# Tuning an antibody against a Bacteroides DUF3791 protein

The target is a DUF3791 domain-containing protein from Bacteroides, or possibly one domain of it.

Target sequence: MEQFSDNEIRYAVNSIAKDIITRLVEVEGLSILEAMRLFIQSETFAKLQNVKTGLVFQSYLYIYSFLENEMKKGISE

The binder is an antibody Fv, starting as: VH: EVQLVESGGGLVQPGGSLRLSCAASGFPYKYFDTHWVRQAPGKGLEWVAATSPDLGYTTYADSVKGRFTISADTSKNTAYLQMNSLRAEDTAVYYCARSDLLRRHKIEYWGQGTLVTVSS VL: DIQMTQSPSSLSASVGDRVTITCRASQSIGKFLAWYQQKPGKAPKLLIYSAYNRQSGVPSRFSGSRSGTDFTLTISSLQPEDFATYYCQQGKSHFTFGQGTKVEIK

Folding the sequences together gives this model.
Amino acid sequence: MEQFSDNEIRYAVNSIAKDIITRLVEVEGLSILEAMRLFIQSETFAKLQNVKTGLVFQSYLYIYSFLENEMKKGISE
Amino acid sequence: EVQLVESGGGLVQPGGSLRLSCAASGFPYKYFDTHWVRQAPGKGLEWVAATSPDLGYTTYADSVKGRFTISADTSKNTAYLQMNSLRAEDTAVYYCARSDLLRRHKIEYWGQGTLVTVSS
Amino acid sequence: DIQMTQSPSSLSASVGDRVTITCRASQSIGKFLAWYQQKPGKAPKLLIYSAYNRQSGVPSRFSGSRSGTDFTLTISSLQPEDFATYYCQQGKSHFTFGQGTKVEIK
């Protein structure tokens, strides 16, 4: 089984973050600064950075669905 | 059921101050904007201010900058509008409203409004 | 600020008529446009968001469309409960409203 280096994981996290922030700006109408603040403070971002969750290996739209659920009252995990 | 209830409206002289409150319940989103939107008698809607309490973000219409302050107490699920240096043109029904932060132009939930009259 | 020019300011129509209301944005706002209905003494009610999408519970006779910076609300067959004032609102920057269109019984 292939393992990914710390640099490869960091690159993937940054690429996914860029895609999610871009979607928040272009589709949802947040400013770049608001989108960055929202996502960087989120539990979804924390889980994305934790390779044990496996989120970094998923599509950005799948990860975005976690952010959508997190924003609903009573959302966990 | 989502409910937004405004309070604190009344009659005030020009130059005076008034604080409006917006108590919310039942809102289904963790992250949201709270808006204040006003409507002068017989006139259209005018957006006044918005805040994203969890992001510490505020924004104001040019017509009220420096005179009005929007704030929130998230523990009470309540937003406030502090209105200072009131003028006759501030006379309006003031609505509070909420939008999901992921669709912030979608102002989905509205209170019934509170009347502010600024008259000498 | 982004200005929203709404037209007409009022119109008279009969039940069953097709009604069209237009808003023009002073600059590009993408799809960040919503339409609201307001009856006297009541708060505004959201009808359309993101230029095209009907809010839950809004009848299918209401539709929105866009051509560049021009946005249109259409009521395909006017019903008695549709006599109200309608507002567009941009949410790209500062959430500006149009001046409103009063739809009255002919």

The site combines helical residues, both nonpolar (L38, M71) and polar or charged (E28, E34, R37, Q41), with loop residues including L30 and the tail from K72 to E77.

Binder residues carry the prefix VH or VL, and unprefixed residues belong to the target. Numbering runs sequentially along each chain. All structures and binding effects here are computed, not measured in a laboratory. Each round tests one swap against the incumbent, the best design so far, beginning with a design that has no reliable bound pose.

## Round 1: VH L102R

VH L102, in CDR-H3, has no contacts that can be trusted. Would arginine here change predicted binding?

Result: Yes, it is predicted to be weaker. Neither version settles convincingly on the target, so contacts cannot explain why.

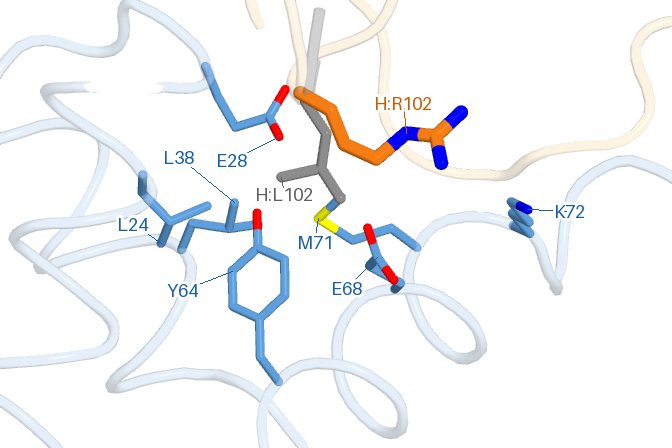
VH L102R near target E28, L38 and M71, with the old side chain gray, the new one orange and target residues blue. Only one of the repeated predictions is pictured each time, with dashes for its possible hydrogen bonds; the description keeps to bonds found in a majority of the models.

## Round 2: VH Y57T

VH Y57, in CDR-H2, likewise has no dependable partners. How does threonine affect the computed favourability of binding?

Result: It goes up, and the swap is carried forward. A credible pose emerges, with VH T57 resting against E34 and hydrogen-bonding to it. A short hydroxyl-bearing side chain may fit where the bulky ring does not.

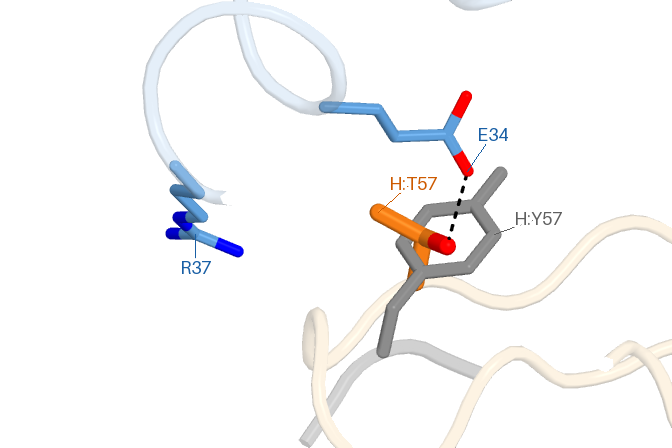
VH Y57T beside target E34 and R37.

## Round 3: VH L55V

VH L55, in CDR-H2, lies against E34, R37 and L38, and its backbone hydrogen-bonds to R37. Is valine predicted to be affinity-enhancing, affinity-reducing or affinity-neutral?

Result: Sharply affinity-reducing in the prediction, and the pose becomes unreliable. Shorter and branched nearer the backbone, valine probably cannot reproduce leucine's fit against this helix.

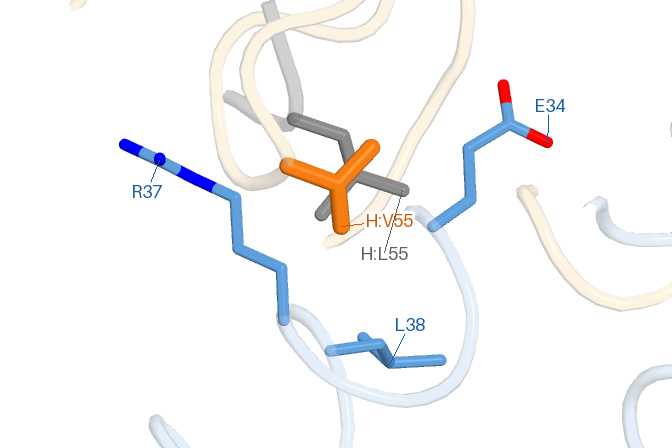
VH L55V with target E34, R37 and L38.

## Round 4: VH G56S

Next door, VH G56 just grazes R37. Is the serine variant expected to bind more tightly or more loosely than the incumbent?

Result: More loosely, as modelled, again without a dependable pose. The loop may need glycine's small size or backbone freedom, though the contacts do not settle this.

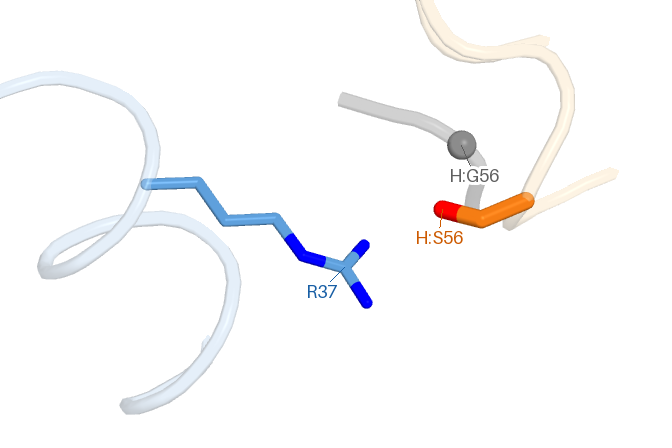
VH G56S beside target R37.

## Round 5: VH D54Y

VH D54, also in CDR-H2, only brushes Q41. Does tyrosine weaken or strengthen predicted binding?

Result: It greatly strengthens predicted binding and joins the incumbent. VH Y54 nestles against L38, Q41 and M71 and hydrogen-bonds to the backbones of L38 and S42, while its own backbone bonds to Q41. The ring likely covers nonpolar surface that suits aspartate poorly. The pose also shifts: VH R104 reaches L30, VH Y31 leaves L38, and VH T57 loses its hold on E34.

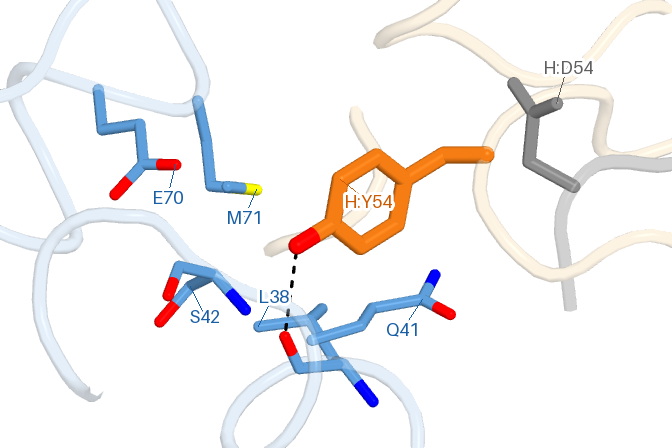
VH D54Y among target L38, Q41, S42 and M71.

## Round 6: VH L102R

VH L102 now sits against L38, E68 and M71. Up, down or flat: where does predicted binding go with arginine in this setting?

Result: Down. Of those partners, VH R102 keeps only M71. VH Y54 loses M71, and new contacts with G74 and the Q41 backbone do not compensate. A long, charged side chain seems ill suited to this largely nonpolar patch.

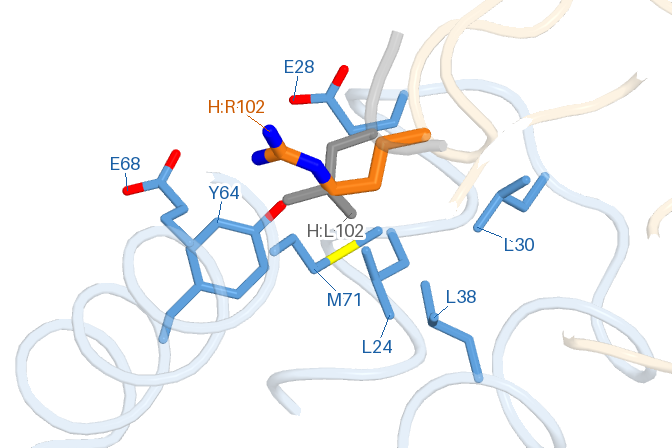
VH L102R with target L38, E68 and M71.

## Round 7: VH L102V

The incumbent still has VH L102 touching L38, E68 and M71. Would valine leave it binding any differently?

Result: Yes, more weakly in the prediction. VH V102 meets L24 and E28 instead, and VH R104 slips off L30. Being nonpolar appears insufficient without leucine's reach.

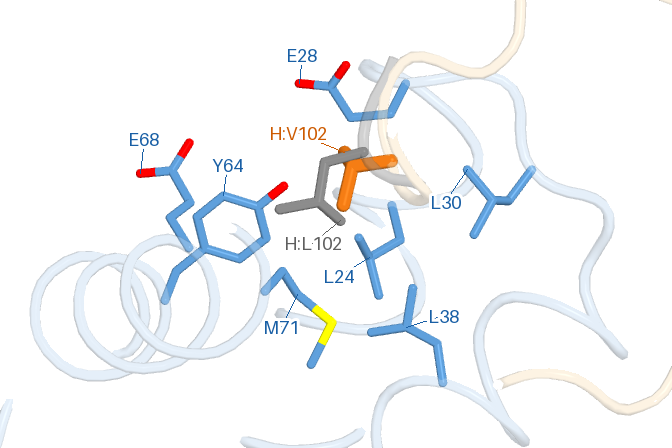
VH L102V among target L24, E28, L38 and M71.

## Round 8: VH L55Y

VH L55 rests on E34, R37 and L38. How does tyrosine affect the computed favourability of binding?

Result: It goes down steeply. VH Y55 keeps E34 and L38 but trades packing against R37 for a hydrogen bond from its own backbone. Elsewhere, VH L101 gains M71 and VL K31 bonds to the V27 backbone. Since both smaller and larger replacements fare badly, leucine's shape probably matters.

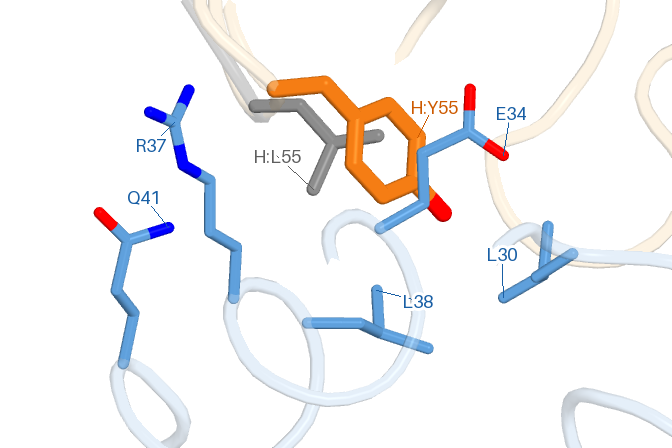
VH L55Y beside target E34, R37 and L38.

## Round 9: VH R104K

VH R104, in CDR-H3, leans on L30 and forms a salt bridge with E34. How would you categorise lysine's predicted effect on affinity: enhancing, reducing or neutral?

Result: About neutral, so the incumbent stays. VH K104 touches E34 without the salt bridge, and VH R103 moves near the similarly charged K72. That bridge apparently adds little net benefit.

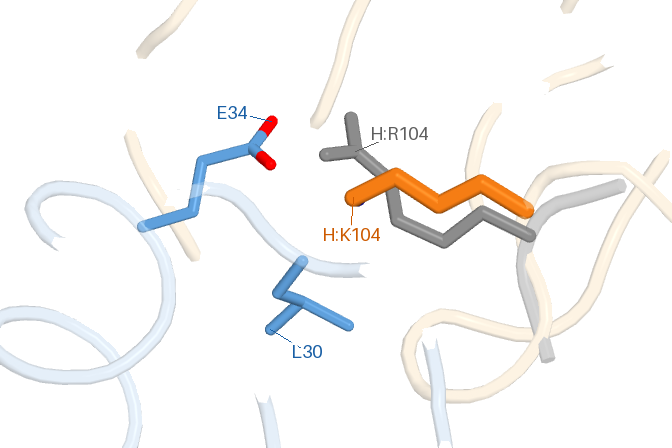
VH R104K with target L30 and E34.

## Round 10: VL F32K

VL F32, in CDR-L1, lies across V27, E28 and G29. Would you expect the lysine variant to bind more tightly or more loosely?

Result: More loosely, by prediction. VL K32 retains only G29, and VH R104 loses L30. Despite the nearby acids, a broad ring seems to serve this helix end better than a flexible positive charge.

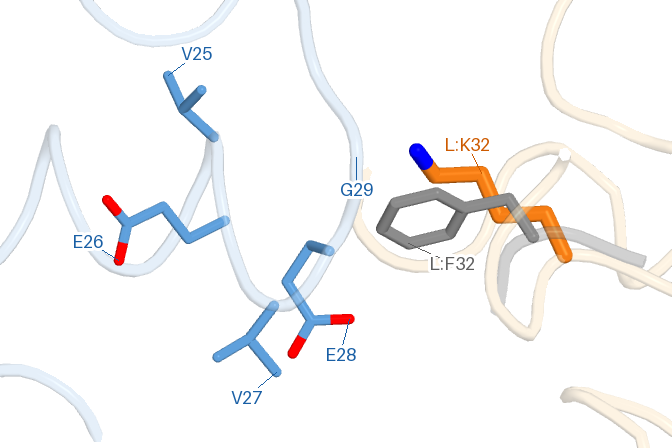
VL F32K near target V27, E28 and G29.

## Round 11: VH D100K

VH D100, in CDR-H3, makes no lasting contact with the target. Does lysine weaken or strengthen predicted binding?

Result: It strengthens predicted binding, and the swap is kept. VH K100 lies along K73 and hydrogen-bonds to the backbones of K73 and I75. Lysine plausibly reaches backbone carbonyls in the tail, to which aspartate cannot donate hydrogen bonds. VH Y31 also gains K72 and VH L102 gains K73, although VH R103 loses its salt bridge to E28 and approaches the positive K73.

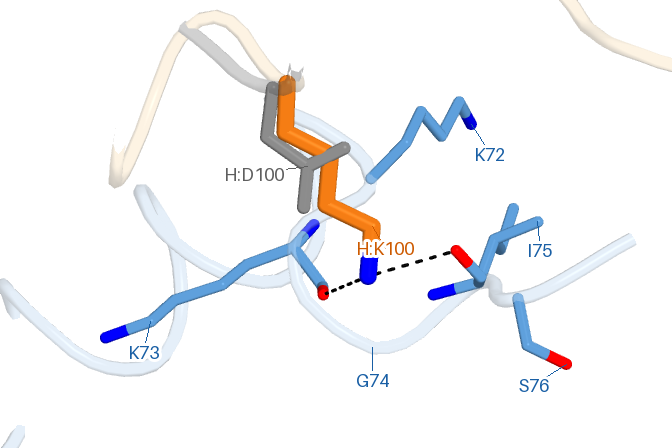
VH D100K beside the target tail from K72 to S76.

## Round 12: VH P28K

VH P28, in CDR-H1, presses against K72. Is predicted binding up, down or flat with lysine here?

Result: Down. VH K28 merely skims G74, I75 and S76, and the pose shifts. CDR-H2 gains hydrogen bonds to E34, R37 and Q41, but VH Y54 loses M71 and its bond to L38, and VH Y31 leaves K72. Proline's rigidity may help hold the more favourable arrangement.

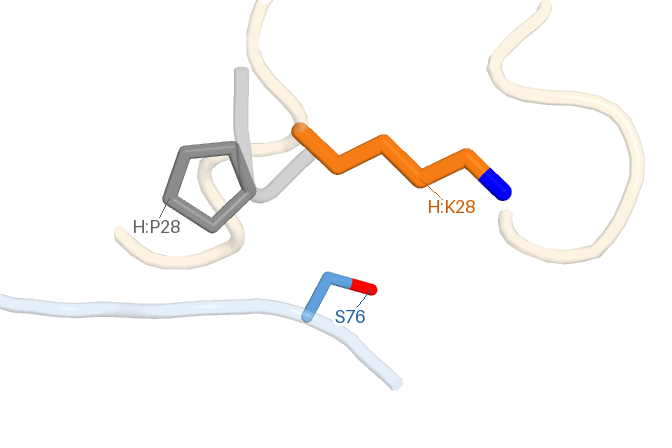
VH P28K near target S76, with the old binder laid onto the new pose.

## Round 13: VH Y29N

VH Y29, in CDR-H1, has no consistent target partner. Would asparagine make the antibody bind any differently?

Result: No, predicted binding is essentially unchanged, and the swap is dropped. VH N29 hydrogen-bonds to the backbones of M71 and K73. Among other rearrangements, however, VH P28 and VH Y31 leave K72, and VH K100 loses its bond to K73. Gains and losses may cancel.

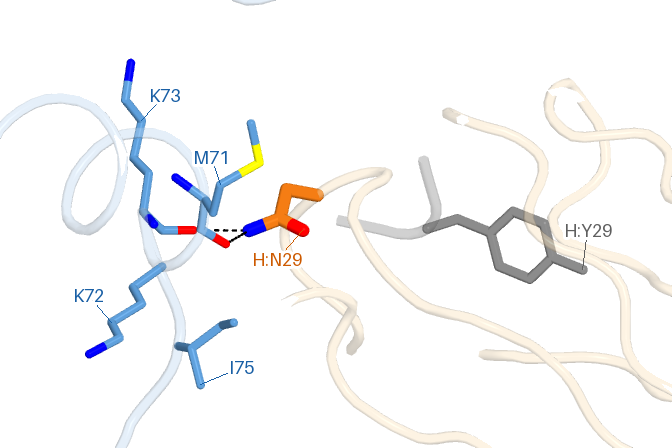
VH Y29N near target M71, K72, K73 and I75, with the old binder laid onto the new pose.

## Round 14: VH R103K

VH R103, in CDR-H3, hydrogen-bonds through its backbone to E28 and sits near the like charge of K73. How does lysine affect the computed favourability of binding?

Result: It goes down. VH K103 forms a salt bridge with E28, but VH P28 moves from K72 to G74, VH Y31 leaves K72, and VH K100 loses its bond to K73. The same losses are tolerated in round 13, so they do not fully explain this drop.

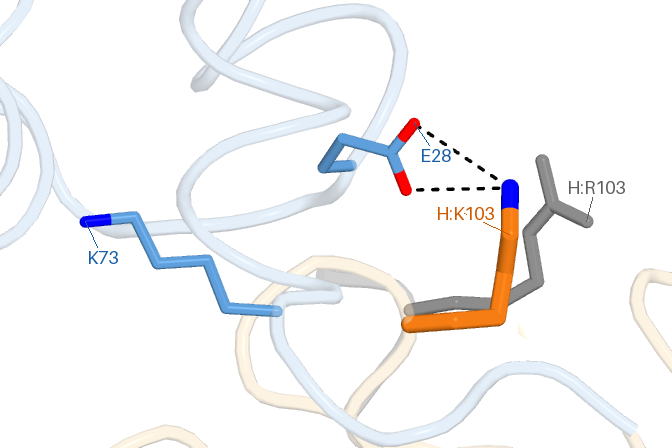
VH R103K with target E28 and K73.

## Round 15: VL R54L

VL R54, in CDR-L2, has no persistent contact with the target. Is leucine predicted to be affinity-enhancing, affinity-reducing or affinity-neutral?

Result: Roughly affinity-neutral as computed, so the incumbent stands. VL L54 finds no partner either, while VH E108 comes near the similarly charged E77. The position is probably too remote to matter much.

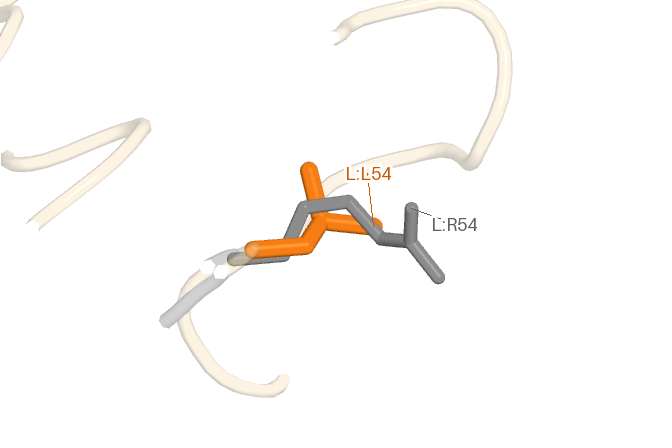
VL R54L, with no target residue close enough to be drawn.

## Round 16: VH L102G

VH L102 now contacts E28, E68, M71 and K73. Can you tell whether the glycine variant is predicted to bind more tightly or more loosely?

Result: Far more loosely, as modelled. VH G102 scarcely reaches E28 and L30, and the pose shifts. VH Y54 loses M71 and CDR-H1 contacts with K72 disappear, though VH R103 regains its E28 salt bridge. Removing the side chain likely leaves a gap and loosens the loop.

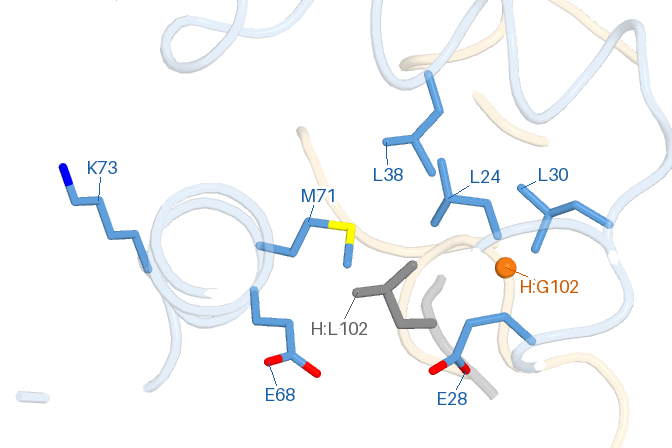
VH L102G among target E28, L30, E68, M71 and K73.

## Round 17: VH L101F

VH L101, in CDR-H3, sits against L38. Does phenylalanine weaken or strengthen predicted binding?

Result: It greatly weakens predicted binding. VH F101 meets M71 and I75 instead, in a shifted pose. VH Y31 loses M71 and K72, and VH P28 loses K72, while contacts form elsewhere with E28, E34 and G74. The larger ring may crowd its neighbours out of place.

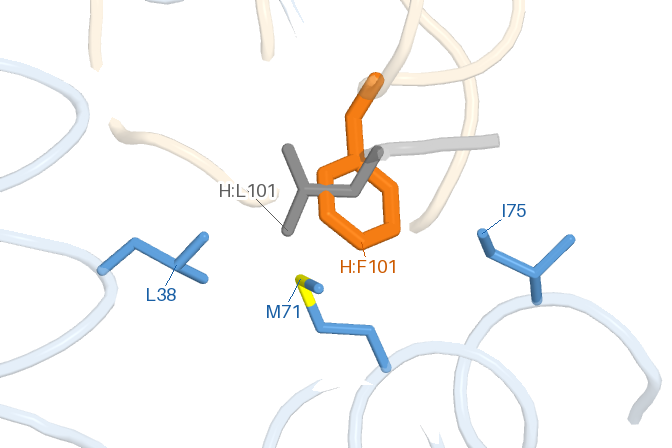
VH L101F with target L38, M71 and I75.

## Round 18: VH R103F

VH R103 still bonds through its backbone to E28 and lies close to K73. Up, down or flat: what does phenylalanine do to predicted binding?

Result: Flat, and the swap is not kept. VH F103 only grazes E28, and VH R104 loses L30. Relief from charge repulsion might offset the lost contacts, but why phenylalanine is tolerated when lysine is not remains unclear.

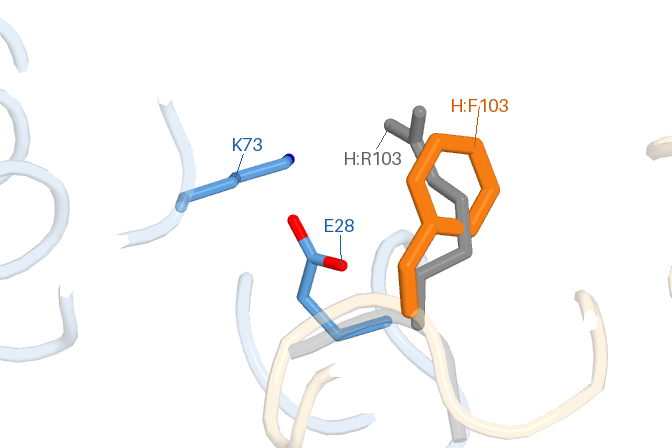
VH R103F beside target E28 and K73.

## The final design

The best design is the incumbent from round 11, carrying VH Y57T, VH D54Y and VH D100K. It is predicted to bind far better than the start, with moderate confidence in the modelled interface.

Final sequence: VH: EVQLVESGGGLVQPGGSLRLSCAASGFPYKYFDTHWVRQAPGKGLEWVAATSPYLGTTTYADSVKGRFTISADTSKNTAYLQMNSLRAEDTAVYYCARSKLLRRHKIEYWGQGTLVTVSS VL: DIQMTQSPSSLSASVGDRVTITCRASQSIGKFLAWYQQKPGKAPKLLIYSAYNRQSGVPSRFSGSRSGTDFTLTISSLQPEDFATYYCQQGKSHFTFGQGTKVEIK

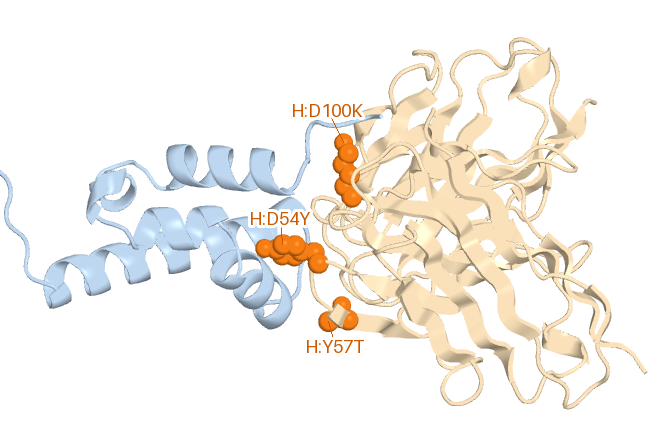
The whole final complex, with the target pale blue, the binder pale orange and side chains that differ from the start as orange spheres.

## What this target wants from a binder

The predictions favour closely fitted nonpolar side chains around target L38 and M71. VH Y54 supplies a ring that can also hydrogen-bond, while leucine outperforms every replacement tried at VH L55, VH L101 and VH L102.

Around that core, they favour an aromatic VL F32 over V27 to G29, a long hydrogen-bond donor at VH K100 for the tail's backbone, and a rigid VH P28 beside K72. Small residues suit VH G56 and VH T57, although the threonine's early contact with E34 is absent from the final pose.

The predictions argue against shrinking, enlarging or charging the core leucines, and against lysine in place of VH P28, VH R103 or VL F32. There is some latitude at VH Y29, VH R104 and VL R54, and for phenylalanine at VH R103. Salt bridges are a poor guide here, since losing one can be harmless and gaining one can accompany weaker predicted binding. Judge each new contact together with what it displaces.